The binder covered a surface of glutaredoxin where helices bearing hydrophobic and aromatic side chains lie beside basic strand residues and their adjoining loops. The binder itself was a helical minibinder of 88 residues. All structures and shifts in binding described here were computed, and none was measured.

Target sequence: MARIEITIMGSRKIKHRTGCCGSRTQEEVILGYIPSLYRRFGQRRISCRYLDIDDPGAQDYPEVVDAVRRKEISLPVALREGKVIFHGQGTLFKLPDYIQQELEAAGDAGLRTPPQSRREQGRGSE

Starting binder sequence: SRYRRLSRRELRAARKLLEKLEMMFPDDPNLAELKRLLEEGDEEGFARHFWRHFPEVVEWMPDAGDEFDDARLMRRIREFIRRYAKRQ

Predicted complex (target, then binder):
């Protein structure tokens, strides 16, 4: 079955301030985030990689790099099948629900996807 | 203190936000402290601790709303944190 393959483009040069003496780079945030995606969805169902805008591999997405450098979109950028699905600061907040929805859509094509509580049929006992 | 307390809806949105932040900053003791402060109803401590350790997240909050859209609630929580932390 097709795994959902996500590339998250970011920059090790972007720093996110903390309230104390240290900071985390955007690279560090994304690299810590990716294991959380695997923990939630499993490596059989998703594949997620980090790509730095300054890495040679970023040249596989020249239109995206150009758009970021022209400030038409901002990092981080989530890519699937060569297309931008999210960009900007909300990207990491939006990805888990996006992945869940895509997996459920694939499950509707051939799997069971009960999204919430059990359908209650009667009442309950006490 | 002197600032209006968070509504029940705002508290639920704040807890949902903390769940999302745990994916971004797994095992972060500052997030564990934020959860404790919110559970104890220490909203002043929550706002100060949030601003101290995650100041850029405060600015990102409106973008953290998902498709079921609590972006308005995120903006209200952002304003609560900014106002309370700056005045204290």
């Amino acid at each position: 079955m097709a795994r959902i393959e996500i590339t998250i483009m970011g920059s090790r040069k972007i720093k996110h301030r903390t309230g104390c003496c240290g900071s985390r780079t955007q690279e560090e945030v994304i690299l810590g985030y990716i294991p959380s995606l695997y923990r939630r969805f499993g490596q059989r169902r998703i594949s997620c990689r980090y790509l730095d805008i300054d890495d040679p591999g970023a040249q596989d997405y020249p239109e995206v790099v150009d758009a970021v450098r022209r400030k038409e979109i901002s990092l981080p950028v989530a890519l699937r099948e060569g297309k931008v699905i999210f960009h900007g600061q909300g990207t990491l907040f939006k990805l888990p629900d996006y992945i869940q929805q895509e997996l459920e859509a694939a499950g509707d094509a051939g799997l069971r996807t009960p999204p919430q509580s059990r359908r209650e049929q009667g009442r309950g006992s006490e | 203190s002197r600032y209006r307390r968070l509504s029940r809806r705002e508290l639920r949105a704040a807890r949902k936000l903390l769940e999302k932040l745990e994916m971004m900053f797994p095992d972060d003791p500052n997030l564990a402290e934020l959860k404790r402060l919110l559970e104890e109803g220490d909203e002043e401590g929550f706002a100060r601790h949030f601003w101290r350790h995650f100041p850029e997240v405060v600015e990102w909050m409106p973008d953290a709303g998902d498709e079921f859209d609590d972006a308005r609630l995120m903006r209200r929580i952002r304003e609560f944190i900014r106002r309370y932390a700056k005045r204290q």

Each mutant was made from, and compared with, the template, meaning the best design up to that point.

## Mutant 1: positions 56 and 64

Changing the binder's Glu56 to Arg and Ala64 to Val was predicted to be very harmful. In the template's fourth helix, Glu56 hydrogen-bonded to target His16 and Ala64 rested against target Phe93. The mutant could not be placed reliably. Arginine may have been repelled by the basic strand, or valine may have crowded Phe93.

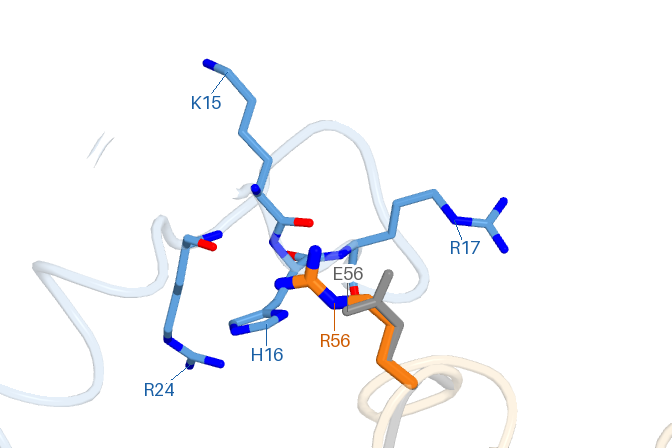
Glu56 to Arg, overlaid on the template's pose, with the old side chain gray, the new one orange, and target Lys15, His16, Arg17 and Arg24 blue. Dashes in these pictures mark polar contacts in a single prediction; some don't hold up in repeat predictions, and the text doesn't count them.

## Mutant 2: positions 20 and 63

Lys20 to Glu with Asp63 to Asn was predicted to diminish binding sharply. Lys20, in the first helix, had lain against target Phe93, while Asp63 only grazed target Gln89, Gly90 and Lys94. No dependable pose emerged, and neither change could be singled out.

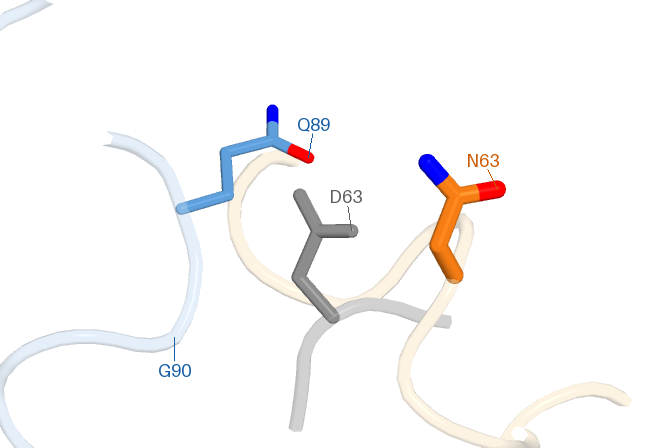
Asp63 to Asn beside target Gln89 and Gly90.

## Mutant 3: positions 28 and 67

Two loop changes, Asp28 to Asn and Glu67 to Val, were predicted to be highly harmful together. Asp28's salt bridge to target Arg24 gave way to a hydrogen bond with the target's Thr18 backbone, and binder Phe25 also lost Arg24. Val67 reached target Phe93 and Lys94, where glutamate had made no lasting contact, but this apparently did not compensate.

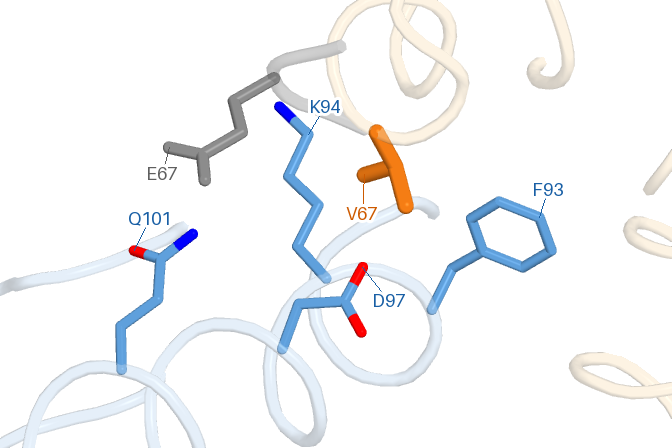
Glu67 to Val with target Phe93, Lys94, Asp97 and Gln101.

## Mutant 4: positions 60 and 64

Trp60 to His plus Ala64 to Gly greatly diminished predicted binding. Trp60, in the fourth helix, had spanned target His16, Gln89 and Phe93 and hydrogen-bonded to Gln89. The mutant's placement was uncertain, but both changes shrank side chains that had covered Phe93, and glycine may also have loosened the helix.

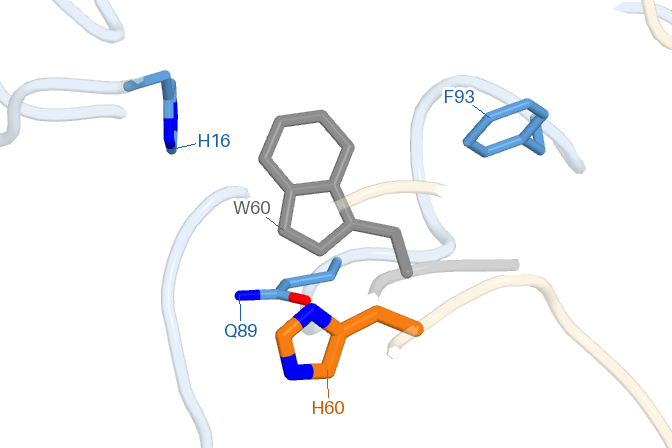
Trp60 to His among target His16, Gln89 and Phe93.

## Mutant 5: positions 26 and 66

The pairing of Pro26 to Tyr and Asp66 to Asn was predicted to do considerable harm. Pro26, in a loop, had only brushed target Gly32, Ser36 and Arg39. Tyrosine lay against target Arg39 and Arg40, with a backbone hydrogen bond to Arg39, while position 66 had no stable contact before or after. The binder adopted a different pose, so the local gains may have cost it a better overall fit.

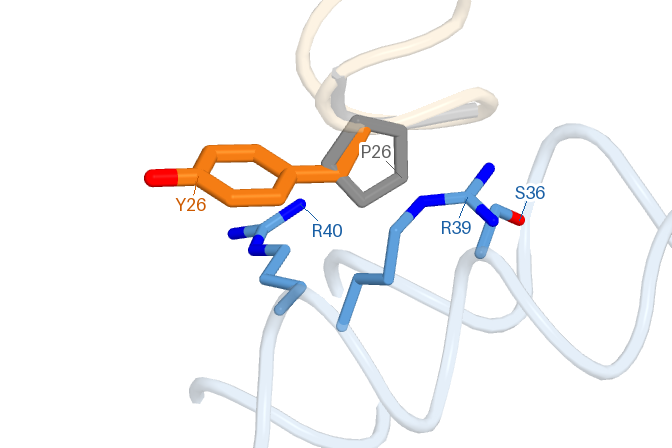
Pro26 to Tyr near target Ser36, Arg39 and Arg40, with the old binder overlaid on the new pose.

## Mutant 6: position 56

Glu56 to Asp was predicted to boost binding, and this mutant became the template. Glutamate had engaged only target His16. Aspartate gave up that hydrogen bond but touched both His16 and Arg17, forming a salt bridge with Arg17 and a hydrogen bond to its backbone. Binder Phe54 also met target Thr18. The shorter side chain probably placed its negative charge better against the basic strand.

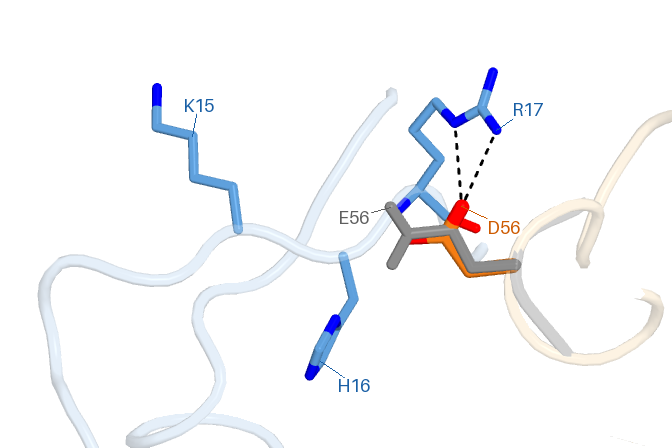
Glu56 to Asp alongside target Lys15, His16 and Arg17.

## Mutant 7: positions 17 and 60

Leu17 to Phe together with Trp60 to Leu was predicted to be harmful. Position 17, in the first helix, touched target Phe93 either way. Leu60 retained target Gln89 and Phe93 but lost the hydrogen bond and target His16, which binder Asp56 also lost. These losses suggested position 60 as the cause, though the changes were not separated.

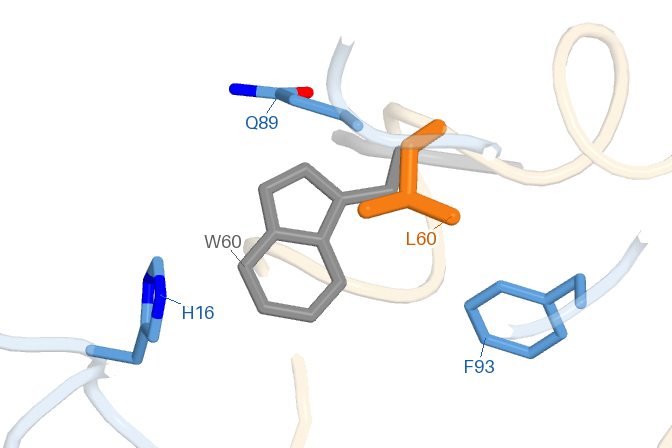
Trp60 to Leu with target His16, Gln89 and Phe93.

## Mutant 8: position 53

His53 to Gly was predicted to be harmless but no improvement, so the template stayed. This third-helix residue hydrogen-bonded to target Gly19, backbone to backbone. Glycine kept that bond, which needs no side chain.

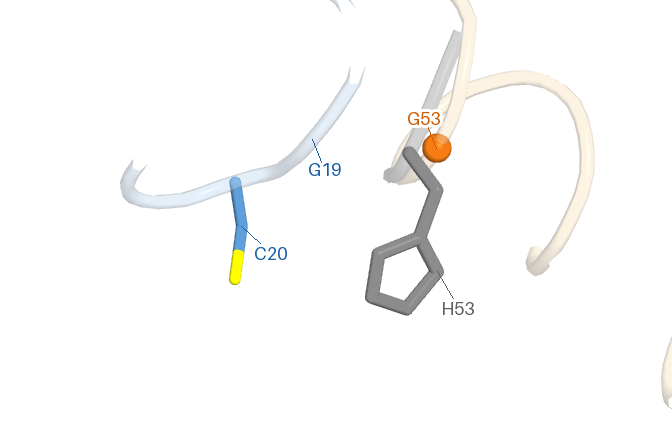
His53 to Gly beside target Gly19 and Cys20.

## Mutant 9: position 60

Changing Trp60 to Thr was predicted to diminish binding severely. Threonine touched only target Gln89, without the hydrogen bond. Binder Asp56 also lost its packing against target His16 and Arg17, along with its salt bridge, suggesting that the large ring helped seat its neighbor.

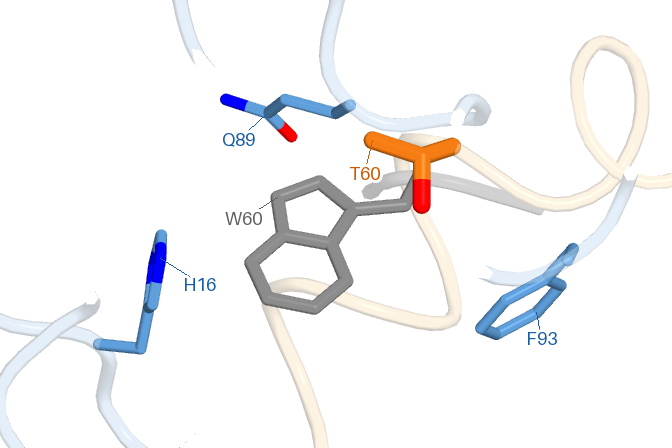
Trp60 to Thr near target His16, Gln89 and Phe93.

## Mutant 10: position 56

For Asp56 to Tyr, the prediction was a large loss of binding. No trustworthy pose was found. A bulky, neutral ring could not reproduce aspartate's salt bridge to target Arg17, and may have fitted poorly against the strand.

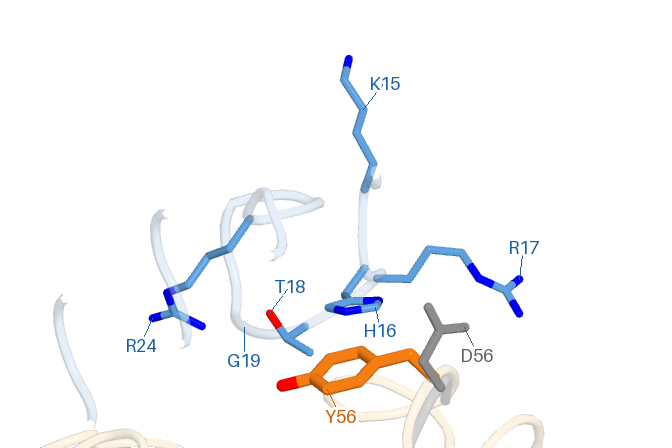
Asp56 to Tyr, overlaid on the template's pose, with target Lys15 through Gly19 and Arg24.

## Mutant 11: position 60

Trp60 to His, this time alone, was predicted to be very harmful. Histidine stayed against target Gln89 but lost the hydrogen bond, His16 and Phe93, and binder Ala64 came off Phe93 too. The smaller, more polar ring seemed unable to bridge the site.

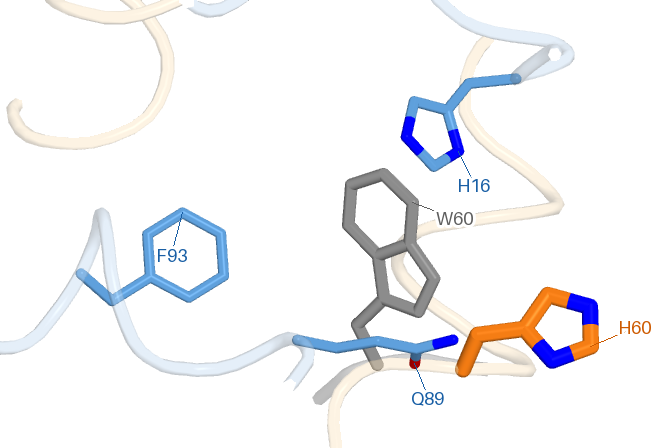
Trp60 to His beside target His16, Gln89 and Phe93.

## Mutant 12: positions 55 and 60

With Pro55 to Gly and Trp60 to Ser, predicted binding fell steeply. Position 55 lost its contact with target Arg17, and serine reached only target Gln89. Binder His53, Asp56 and Ala64 lost their contacts with target Gly19, His16 and Phe93, respectively. Binder Val57 gained Phe93, apparently too little to offset such widespread loosening.

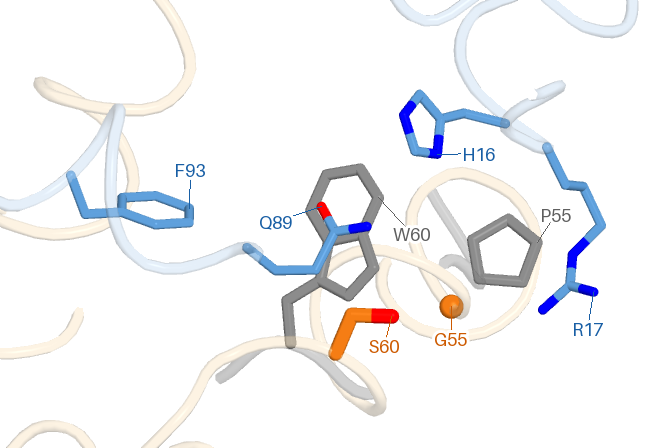
Trp60 to Ser and Pro55 to Gly with target His16, Arg17, Gln89 and Phe93.

## Mutant 13: position 53

His53 to Lys left predicted binding about the same and was not carried forward. The backbone hydrogen bond to target Gly19 survived again, supporting the idea that the side chain mattered little here.

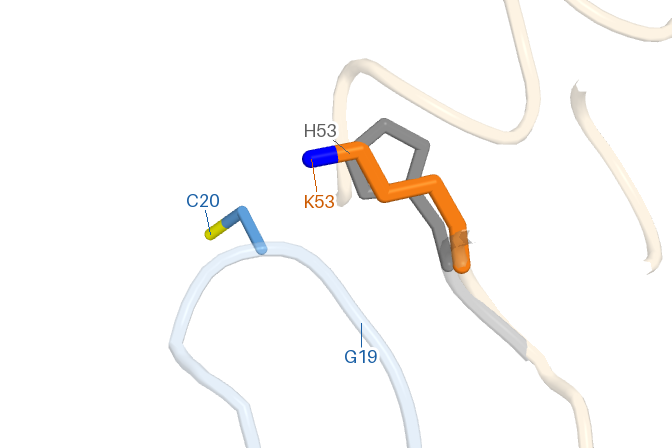
His53 to Lys next to target Gly19 and Cys20.

## Mutant 14: position 60

Trp60 to Phe was predicted to diminish binding greatly. Phenylalanine kept target His16 and Phe93, lost Gln89, and gained Val29 and a backbone hydrogen bond to Gly90. Meanwhile, binder Leu21 and Ala64 left Phe93, and binder Met24 left target Tyr33. The smaller ring, lacking tryptophan's hydrogen-bond donor, may have settled differently at the expense of the surrounding packing.

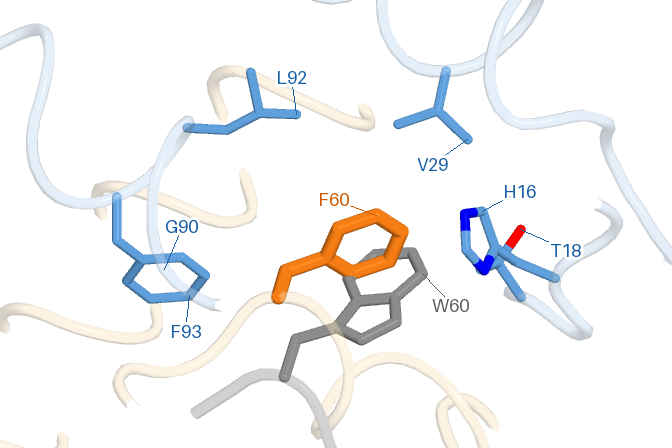
Trp60 to Phe near target His16, Val29, Gly90 and Phe93, with the old binder overlaid on the new pose.

## Mutant 15: positions 21 and 23

Leu21 to Lys combined with Met23 to Gln was predicted to be severely harmful. In the first helix, Leu21 had touched target Phe93, and Met23 had nestled among target Tyr33, Ser36, Leu37 and Pro96. The mutant gave no reliable placement, plausibly because polar side chains suited this largely hydrophobic patch poorly.

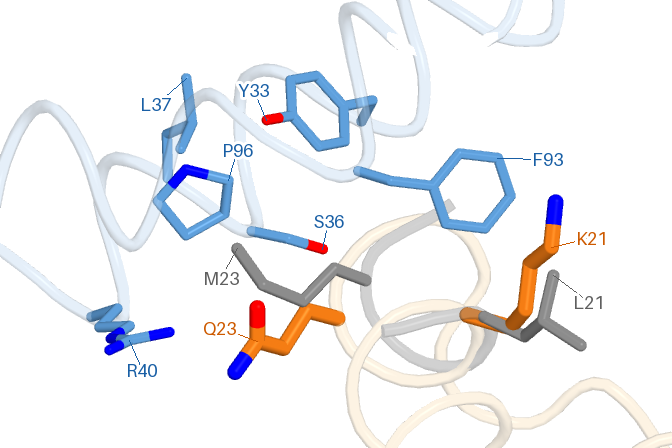
Met23 to Gln and Leu21 to Lys, overlaid on the template's pose, with target Tyr33, Ser36, Leu37, Phe93 and Pro96.

## Mutant 16: positions 17 and 24

Leu17 to Phe with Met24 to Val was predicted to be helpful, and both changes entered the template. Each position kept its target partners: Phe93 for position 17, and Tyr33, Leu92 and Phe93 for position 24. Binder Met23 gained target Arg40, and binder Asp63 gained a backbone hydrogen bond to target Lys94. Reshaping the hydrophobic face may have improved its fit, but neither change was tested alone.

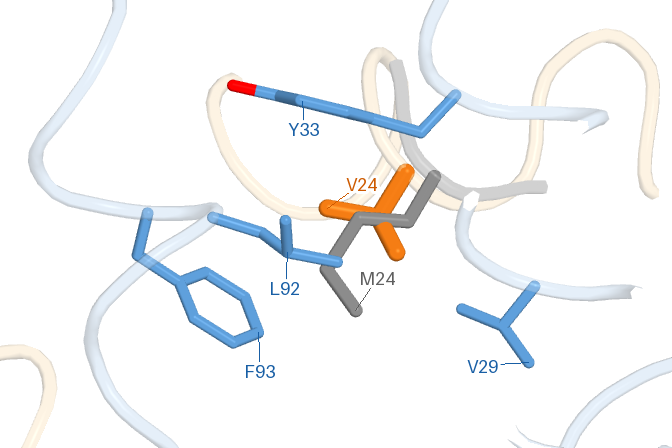
Met24 to Val among target Val29, Tyr33, Leu92 and Phe93.

## The final design and the target's preferences

Mutant 16 was the best design overall. It carried Leu17 to Phe, Met24 to Val and Glu56 to Asp, and was predicted to bind far better than the start.

Final binder sequence: SRYRRLSRRELRAARKFLEKLEMVFPDDPNLAELKRLLEEGDEEGFARHFWRHFPDVVEWMPDAGDEFDDARLMRRIREFIRRYAKRQ

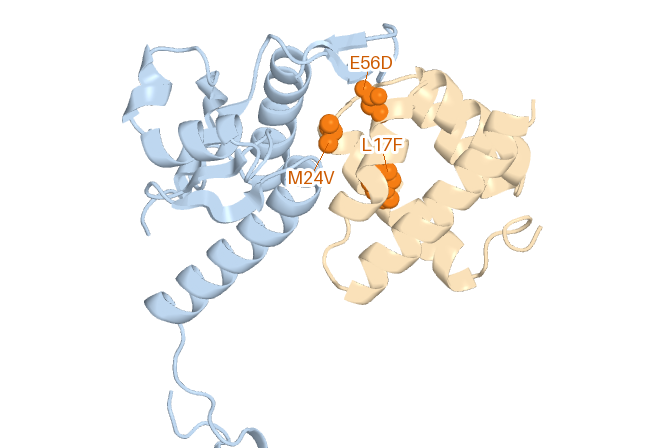
The whole final complex, with the target pale blue, the binder pale orange and side chains that differ from the start as orange spheres.

The predictions favored a nonpolar cradle around target Phe93, formed by binder Phe17, Leu21, Val24, Trp60 and Ala64 with Lys20 alongside, while Met23 lay against the target's helices. At position 60 they favored tryptophan, which reached from target His16 to Phe93; every mutant lacking it fared worse, even with another aromatic ring. At position 56, facing target His16 and Arg17, they favored the short, acidic aspartate. Position 53 contributed through its backbone and tolerated both glycine and lysine.

The clearest things to avoid were a smaller residue at 60 and tyrosine at 56. Arginine at 56, polar residues at 21 and 23, glutamate at 20 and loss of the charge at 28 also appeared in mutants predicted to bind far worse, but only in paired changes, so their individual effects remained uncertain.